Review of minibinder variants against a periplasmic divalent cation tolerance protein

The target was the periplasmic divalent cation tolerance protein from Phormidesmis priestleyi.

Target sequence: MNESNLESNLNNERASSAYCIVMTTASTEAEADKIAAALVEAQLAACVNSFAIKSVYTWQGSLQREAEWQLVIKTRCDCFEAVSTKICSLHSYETPEVIALPIQAGAADYLSWLGAQVLAS

Starting binder: SRGEELVEEIVEKMKEKGVKPRMIAQLALAMEKLVAAPSFEAQRRLAFKLGVIDEELAERLREKMEGFESDDPEEAREMAEELLEIVKEALQ

Structure prediction before any mutation:
Amino acid sequence: MNESNLESNLNNERASSAYCIVMTTASTEAEADKIAAALVEAQLAACVNSFAIKSVYTWQGSLQREAEWQLVIKTRCDCFEAVSTKICSLHSYETPEVIALPIQAGAADYLSWLGAQVLAS
Amino acid sequence: SRGEELVEEIVEKMKEKGVKPRMIAQLALAMEKLVAAPSFEAQRRLAFKLGVIDEELAERLREKMEGFESDDPEEAREMAEELLEIVKEALQ
């Protein structure tokens, strides 16, 4: 592939938002690790970052403040439904956060690696 | 209904035990769905959700459901209430 075709392919990937971050939260580190491992082992995600967060929200009319774990899941956007189904099948929450954010741009070698890790079939 | 009263009691017990608010809210939603539609699948779903956080409790629920596969509305409602009684007892 010549340099012109390579640049076109990279631009198309960025413009199409072919890659997505899926966000979900978990109640505990163990739950986060379980979900993360399952997604990577199923080749539904190239990588999952997780970290402790503090959540603030209203429930039963009262402000709640609690520790949770945020997962940042790197995958292809066309895998969203499969990723969401897998998360919900494992999650202790009845209605977990599952949202997708398109990756506006990324380093070409990184995005190439990401795509190679997510199952094509 | 008895199921609805059980859910309320379980929620209050979870608050007393210091369970995280998000977990209480999510488990309450799962239990409310079971009360509203006490199918065989809803019963297994509750046991699964609890198993994510308390495997021993989930096993007690599965043992209670052993051999029960009826979707007869009255039998399903009675089973759902028995499952919720087990959850309430476990929070003592």
């Amino acid at each position: 592939m010549n340099e012109s075709n390579l640049e076109s392919n990279l631009n198309n990937e960025r413009a199409s938002s072919a890659y997505c971050i899926v966000m979900t939260t978990a109640s505990t580190e163990a739950e986060a690790d379980k979900i993360a491992a399952a997604l990577v082992e199923a080749q539904l995600a190239a990588c999952v970052n997780s970290f402790a967060i503090k959540s603030v929200y209203t429930w039963q009319g009262s402000l709640q403040r609690e520790a949770e774990w945020q997962l940042v899941i790197k995958t292809r956007c066309d895998c969203f439904e499969a990723v969401s189904t897998k998360i919900c099948s494992l999650h202790s929450y009845e209605t977990p956060e599952v949202i997708a954010l398109p990756i506006q741009a990324g380093a070409a070698d990184y995005l190439s690696w990401l795509g190679a890790q997510v199952l094509a079939s | 209904s008895r199921g609805e009263e059980l859910v309320e009691e379980i929620v209050e017990k979870m608050k007393e035990k210091g369970v995280k608010p998000r977990m209480i809210a999510q488990l309450a939603l799962a239990m409310e769905k079971l009360v509203a539609a006490p199918s065989f699948e809803a019963q297994r779903r509750l046991a699964f959700k609890l198993g994510v956080i308390d495997e021993e409790l989930a096993e007690r629920l599965r043992e209670k459901m052993e051999g029960f596969e009826s979707d007869d509305p009255e039998e399903a409602r009675e089973m759902a209430e028995e499952l919720l009684e087990i959850v309430k007892e476990a929070l003592q």

All structures were computed, so every effect on binding is a prediction, not a measurement.

1. R22K/M23L/V52A. Binder R22 formed a salt bridge with target E68, lay against Y57 and Y93, and hydrogen-bonded through its backbone to Y57 and E66. Binder M23 touched target S92 and Y93, and V52 touched S92. The variant was predicted to hold the target about as well as the parent, the starting design, and was not adopted. Lysine kept the arginine's contacts, which suggested that either cation could serve, while reduced contact with S92 brought no evident penalty.

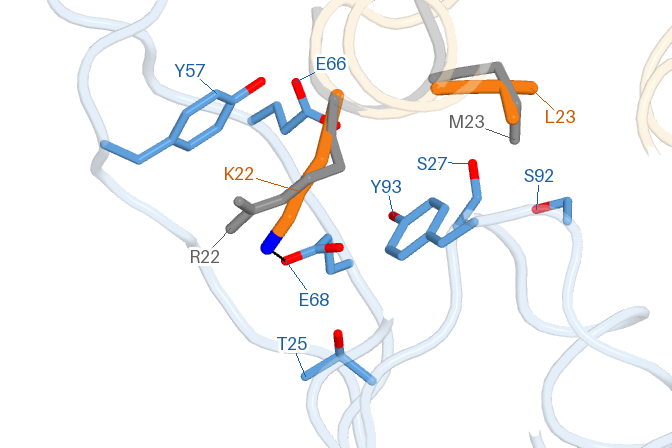
R22K/M23L near target Y57, E68, S92 and Y93, with old side chains gray, new ones orange and target residues blue. In every panel, a dashed line is a polar contact in that particular model; some don't hold up in repeat predictions, and the text doesn't count them.

2. R22P/L29F/V52Y. Besides replacing the partner of target E68, this variant enlarged binder L29 and V52, which rested on target E94 and S92. The complex was expected to form far less readily, and no reliable pose emerged. Proline lacks both a charge and a backbone NH, making it a plausible cause, though the new aromatics could have contributed.

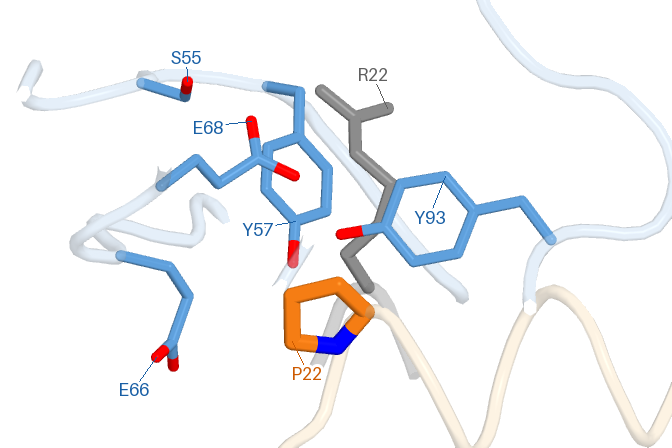
R22P with target Y57, E66, E68 and Y93.

3. V11I/K20L/Q26Y. Binder V11 only grazed target W59 and Q60. Binder K20 hydrogen-bonded to the target backbone at S27 and A67, and Q26 did so at E94 and T95. The predicted verdict was severe impairment, with the binder's placement uncertain. Leucine cannot make lysine's side-chain bonds, and tyrosine is a bulky substitute for an amide, so either may have removed an anchor.

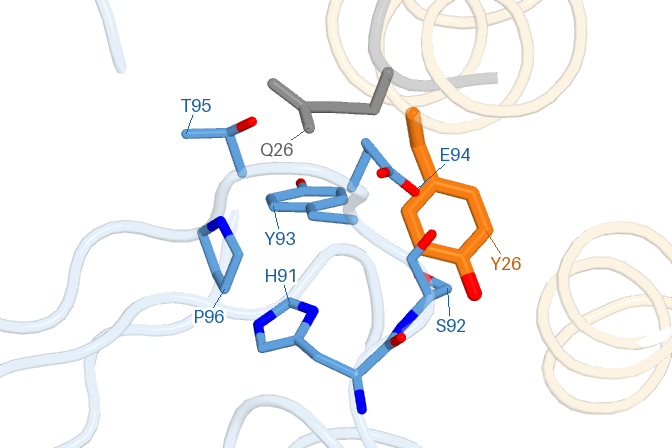
Q26Y, overlaid on the parent's pose, with target Y93, E94 and T95.

4. K15E/L29F. Binder K15 lay against target W59 and hydrogen-bonded to Q60, while L29 touched E94. When the pair was modeled, the complex was destabilized. E15 kept only a faint contact with Q60, and although F29 reached W59 as well as E94, binder I24 lost touch with W59. The shorter acid may have served this patch poorly, or the new ring may have disturbed its packing.

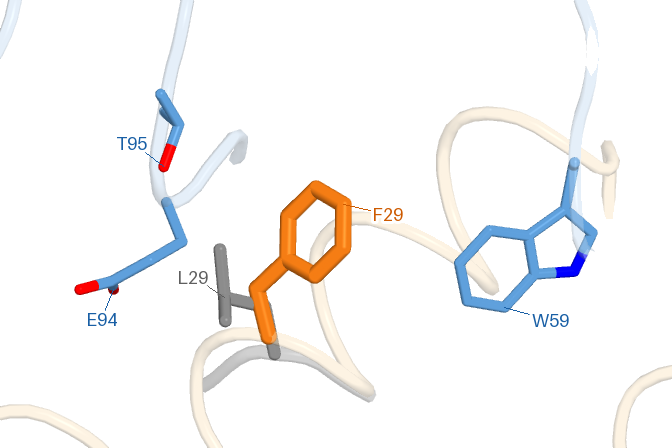
L29F with target W59, E94 and T95.

5. R22V/K49Y. Binder R22 paired with target E68, and K49 donated hydrogen bonds to the target backbone at C88, H91 and Y93. Predicted binding fell sharply, and the model could not place the binder with confidence. Both cations had faced oxygen-rich sites that valine and tyrosine probably could not satisfy in the same way.

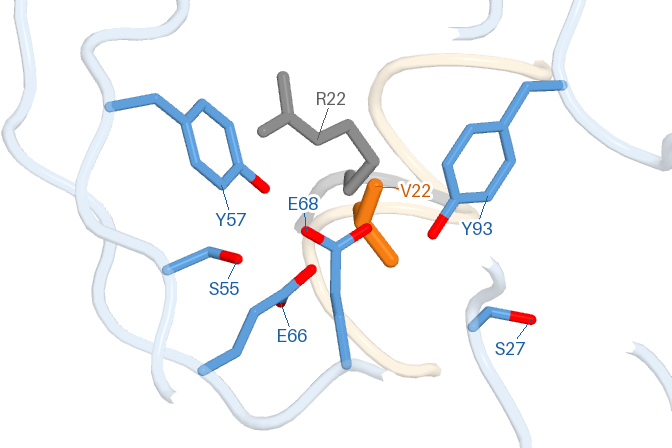
R22V with target Y57, E66, E68 and Y93.

6. P21R/A25L/K49Q. Binder P21 touched target Q64, A25 touched W59, and K49 bonded to the backbone of the C88–Y93 stretch. According to the prediction, the variant was worse at holding the target. R21 added a backbone bond to target E66, and L25 reached Y57. Q49 bonded to S92 and E94 but gave up the lysine's backbone partners, a loss that may have outweighed those gains.

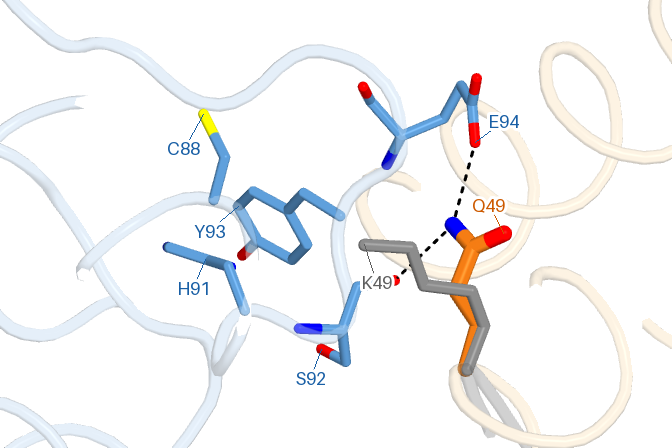
K49Q with target C88, H91, S92, Y93 and E94.

7. R22K/F48E. The arginine facing target E68 was replaced along with binder F48, which rested on target S89 and L90. The complex was expected to form about as readily as before, and the parent was retained. K22 again preserved the salt bridge. E48 scarcely reached S89, suggesting that the ring's packing was dispensable, although closer contact between binder R45 and target E94 may have compensated.

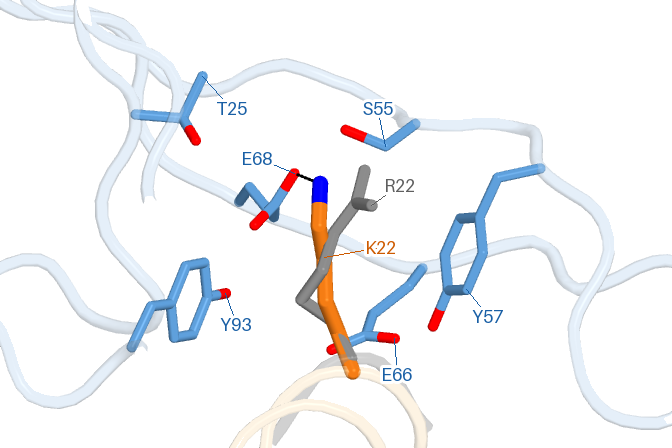
R22K with target Y57, E66, E68 and Y93.

8. P21R/I24F. Binder P21 sat against target Q64 and I24 against W59. The computed result was a large impairment of binding. R21 made a salt bridge with target E66 and bonded to the S27 backbone, but F24 found no stable contact, and binder K15 lost its bond to Q60. The ring may have fitted poorly beside W59, or proline may have been needed to shape the start of helix 2.

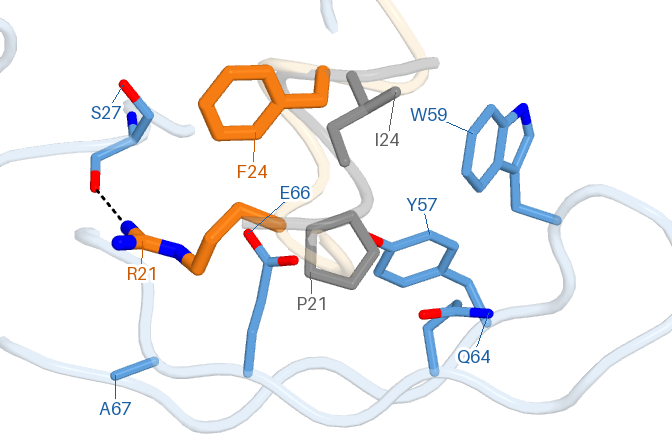
P21R/I24F with target S27, W59, Q64 and E66.

9. V11Y/Q26T/R45N. Binder V11 was peripheral, Q26 bonded to the backbone of target E94 and T95, and R45 formed a salt bridge with E94. In the model the complex was strongly destabilized and had no dependable arrangement. Threonine was probably too short to replace glutamine, and asparagine removed a countercharge for E94, but the effects could not be separated.

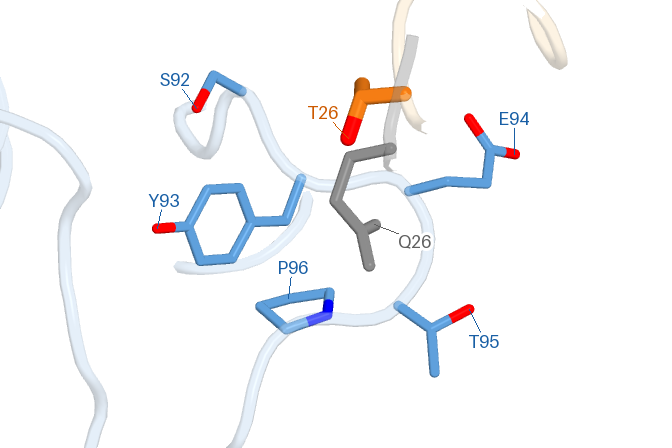
Q26T with target Y93, E94 and T95.

10. P21V/R22N/F48W. These binder positions had contacted target Q64, the Y57/E68 site and S89/L90, respectively. Predicted binding dropped steeply, leaving the pose unresolved. Asparagine is polar but lacks the length and charge that arginine and lysine offered E68, which was one possible explanation.

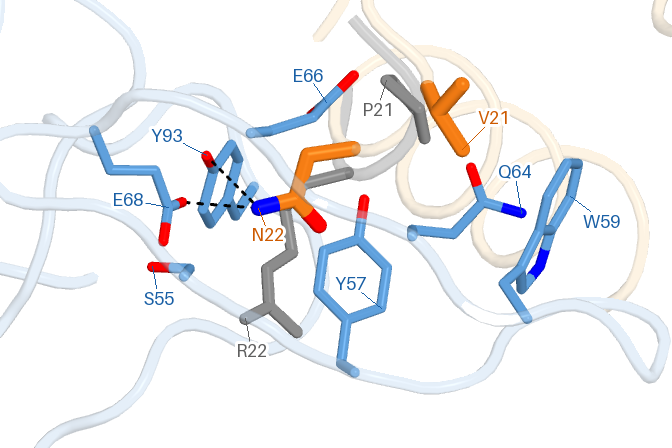
P21V/R22N with target Y57, Q64, E66 and E68.

11. V11A/Q26R/F48K. Binder V11 brushed target W59 and Q60, Q26 lay against Y93 and T95 while bonding to the backbone, and F48 touched S89 and L90. The variant was predicted to be much worse at holding the target, and no credible pose was found. Because position 48 had already tolerated a charged residue, suspicion fell mainly on Q26R, whose longer side chain may not have fitted the amide's site.

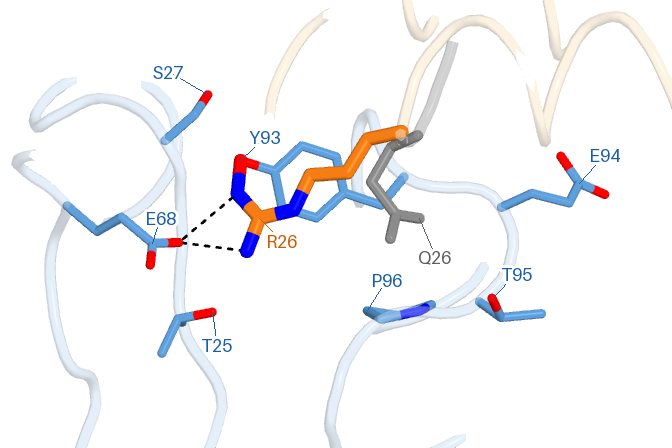
Q26R with target Y93, E94, T95 and P96.

12. L29I/A30I. Both binder residues lay against target E94. The complex was expected to form about as readily with the isoleucines, and the parent stayed. Each still touched E94, while binder K33 lost its packing there and contacts with target L90 and S92 thinned. The extra bulk apparently offered no net benefit.

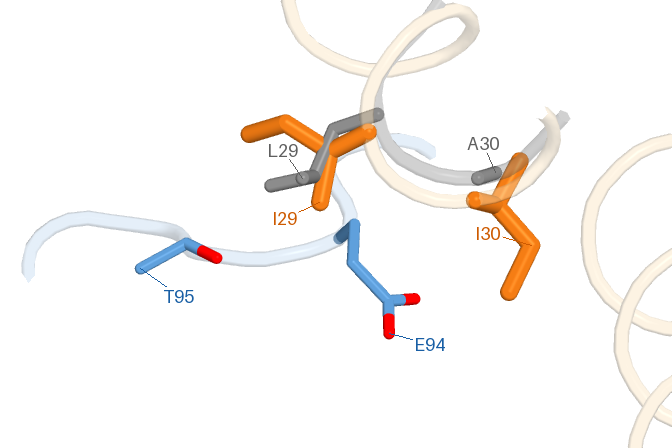
L29I/A30I with target E94 and T95.

13. I24Q/K49R. Binder I24 rested on target W59, and K49 bonded to the backbone at C88, H91 and Y93. The predicted verdict was improvement, and this variant became the parent. Q24 kept the packing on W59 and added a hydrogen bond to it, although binder K15 lost its contacts with W59 and Q60. R49 retained the bonds to C88 and H91 and gained a salt bridge with E94. Its broad guanidinium group plausibly served backbone and acid together, but either mutation could have supplied the gain.

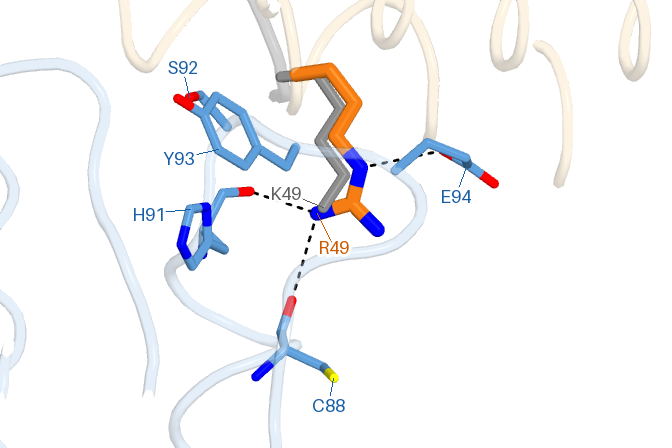
K49R with target C88, H91, S92, Y93 and E94.

14. L27T/E32K/A42E. None of these binder residues made lasting contact with the target. When the mutations were modeled, the complex was stabilized, and all three were carried forward. The new side chains also stayed off the interface. Binder R49 gained packing with target E94 and V52 with H91, while F48 lost L90. The contacts did not clearly explain the gain, which may have been indirect.

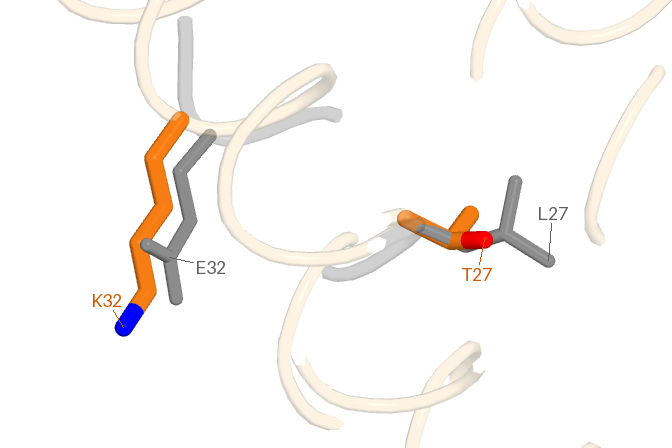
L27T/E32K, with no target residue close enough to be drawn.

15. V52M/I53L/E59R. Binder V52 touched target H91 and S92, I53 grazed S92, and binder E59 lay away from the interface. Predicted binding increased, making this the new parent. M52 extended to target L90 while keeping H91 and S92, and binder R49 bonded to the Y93 backbone, though F48 left S89. L53 and R59 made no persistent contact. Methionine's flexible reach was the most direct explanation, but it was not tested alone.

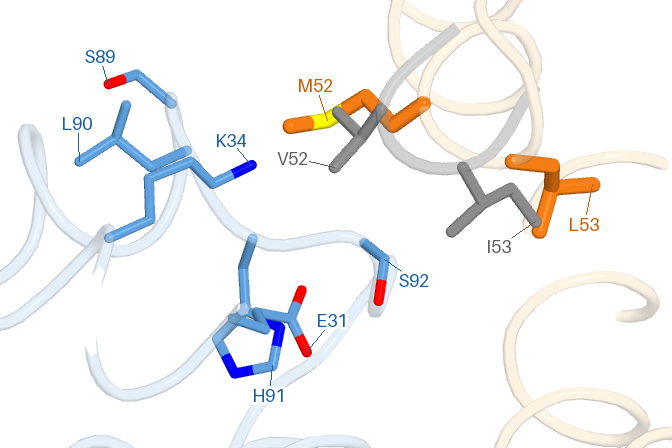
V52M/I53L with target S89, L90, H91 and S92.

16. R22K/L29Q/R49N. Binder R22 paired with target E68, L29 touched E94, and R49 linked E94 with the backbone at C88, H91 and Y93. According to the prediction, the variant held the target far less well. K22 kept its salt bridge and Q29 added a bond to target T95, but N49 retained only a hydrogen bond to E94. The acidic binder E42 also came close to E94. Since R22K had been tolerated earlier, losing the long cation at 49 was the likeliest cause.

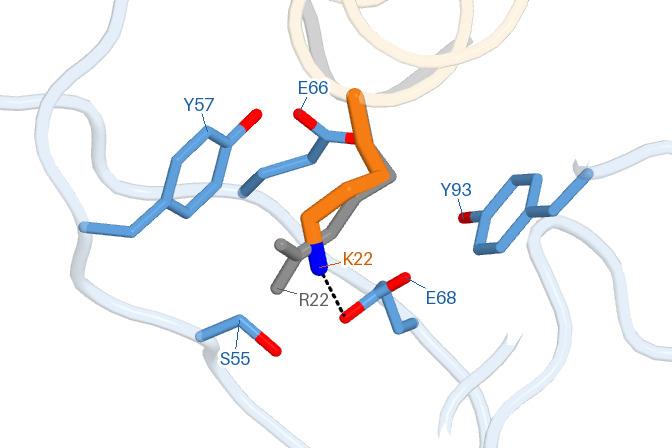
R22K with target Y57, E66, E68 and Y93.

17. A25M/Q26M/M52F. Binder A25 touched target W59, Q26 bonded to the E94 and T95 backbone, and M52 spanned L90, H91 and S92. The complex was expected to form less readily. M25 reached target Y57, but M26 offered only packing in place of hydrogen bonds. F52 lost L90, and binder R49 lost its bond to Y93. Added nonpolar contact apparently did not repay these losses.

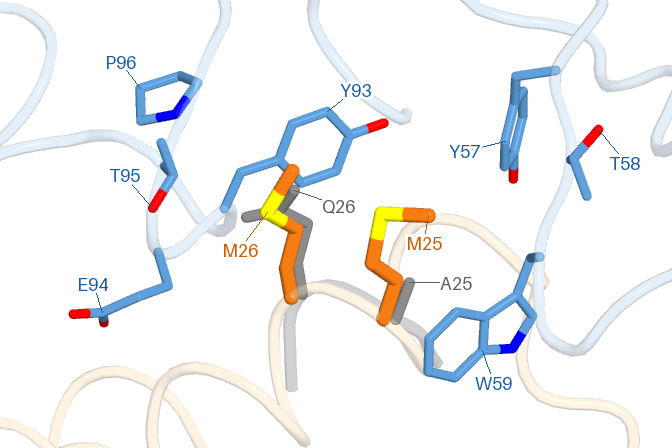
A25M/Q26M with target Y57, W59, Y93, E94 and T95.

18. P21A/R22I/L46R. Binder P21 rested on target Q64 and E66, R22 paired with E68, and L46 was only marginally in touch with E94. The computed verdict was severe impairment, with no trustworthy pose. Isoleucine could not pair with E68, and the result matched every other uncharged replacement at 22, although each had come with further mutations.

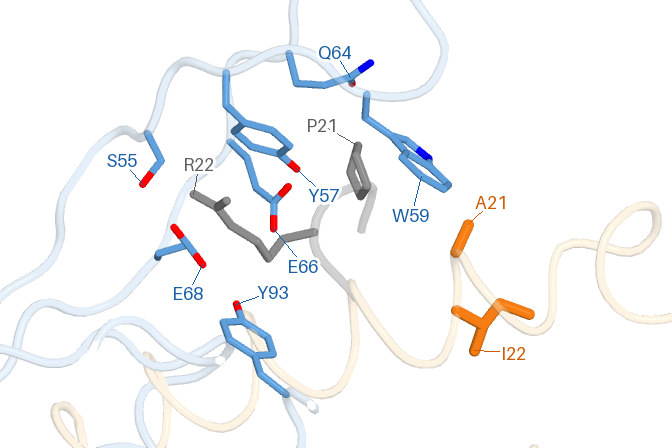
P21A/R22I, overlaid on the parent's pose, with target Y57, Q64, E66 and E68.

The best design was variant 15, which carried I24Q/L27T/E32K/A42E/K49R/V52M/I53L/E59R. It was predicted to bind far better than the starting design, and its interface was modeled with confidence.

Final binder: SRGEELVEEIVEKMKEKGVKPRMQAQTALAMKKLVAAPSFEEQRRLAFRLGMLDEELARRLREKMEGFESDDPEEAREMAEELLEIVKEALQ

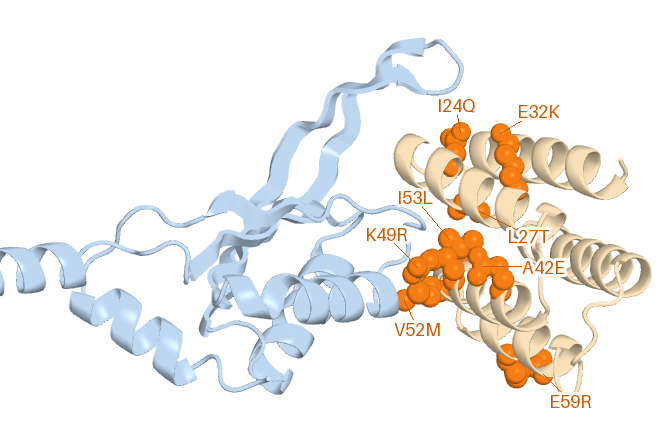
The final complex, with the target pale blue, the binder pale orange and side chains that differ from the start as orange spheres.

The predictions favored long cations at two binder positions. At 22, arginine or lysine paired with target E68 beside Y57 and Y93. At 49, arginine engaged both target E94 and the backbone at C88, H91 and Y93. Binder Q26 bonded to the backbone of target E94 and T95, and every variant that replaced it fared worse. Binder K33 and R45 supplied further countercharge to E94, while K20 bonded to the target backbone at S27 and A67.

Around these anchors, the favored design kept binder P21 at the start of helix 2, Q24 and a small A25 against target W59, K15 bonded to Q60, and a flexible M52 across L90, H91 and S92. Binder positions 23, 30 and 48 appeared more tolerant. The models argued against uncharged residues at 22 or 49, replacing P21 or Q26, and aromatics at 24, 29 or 52. Since all mutations were made in combination, these preferences remained inferences about predicted binding.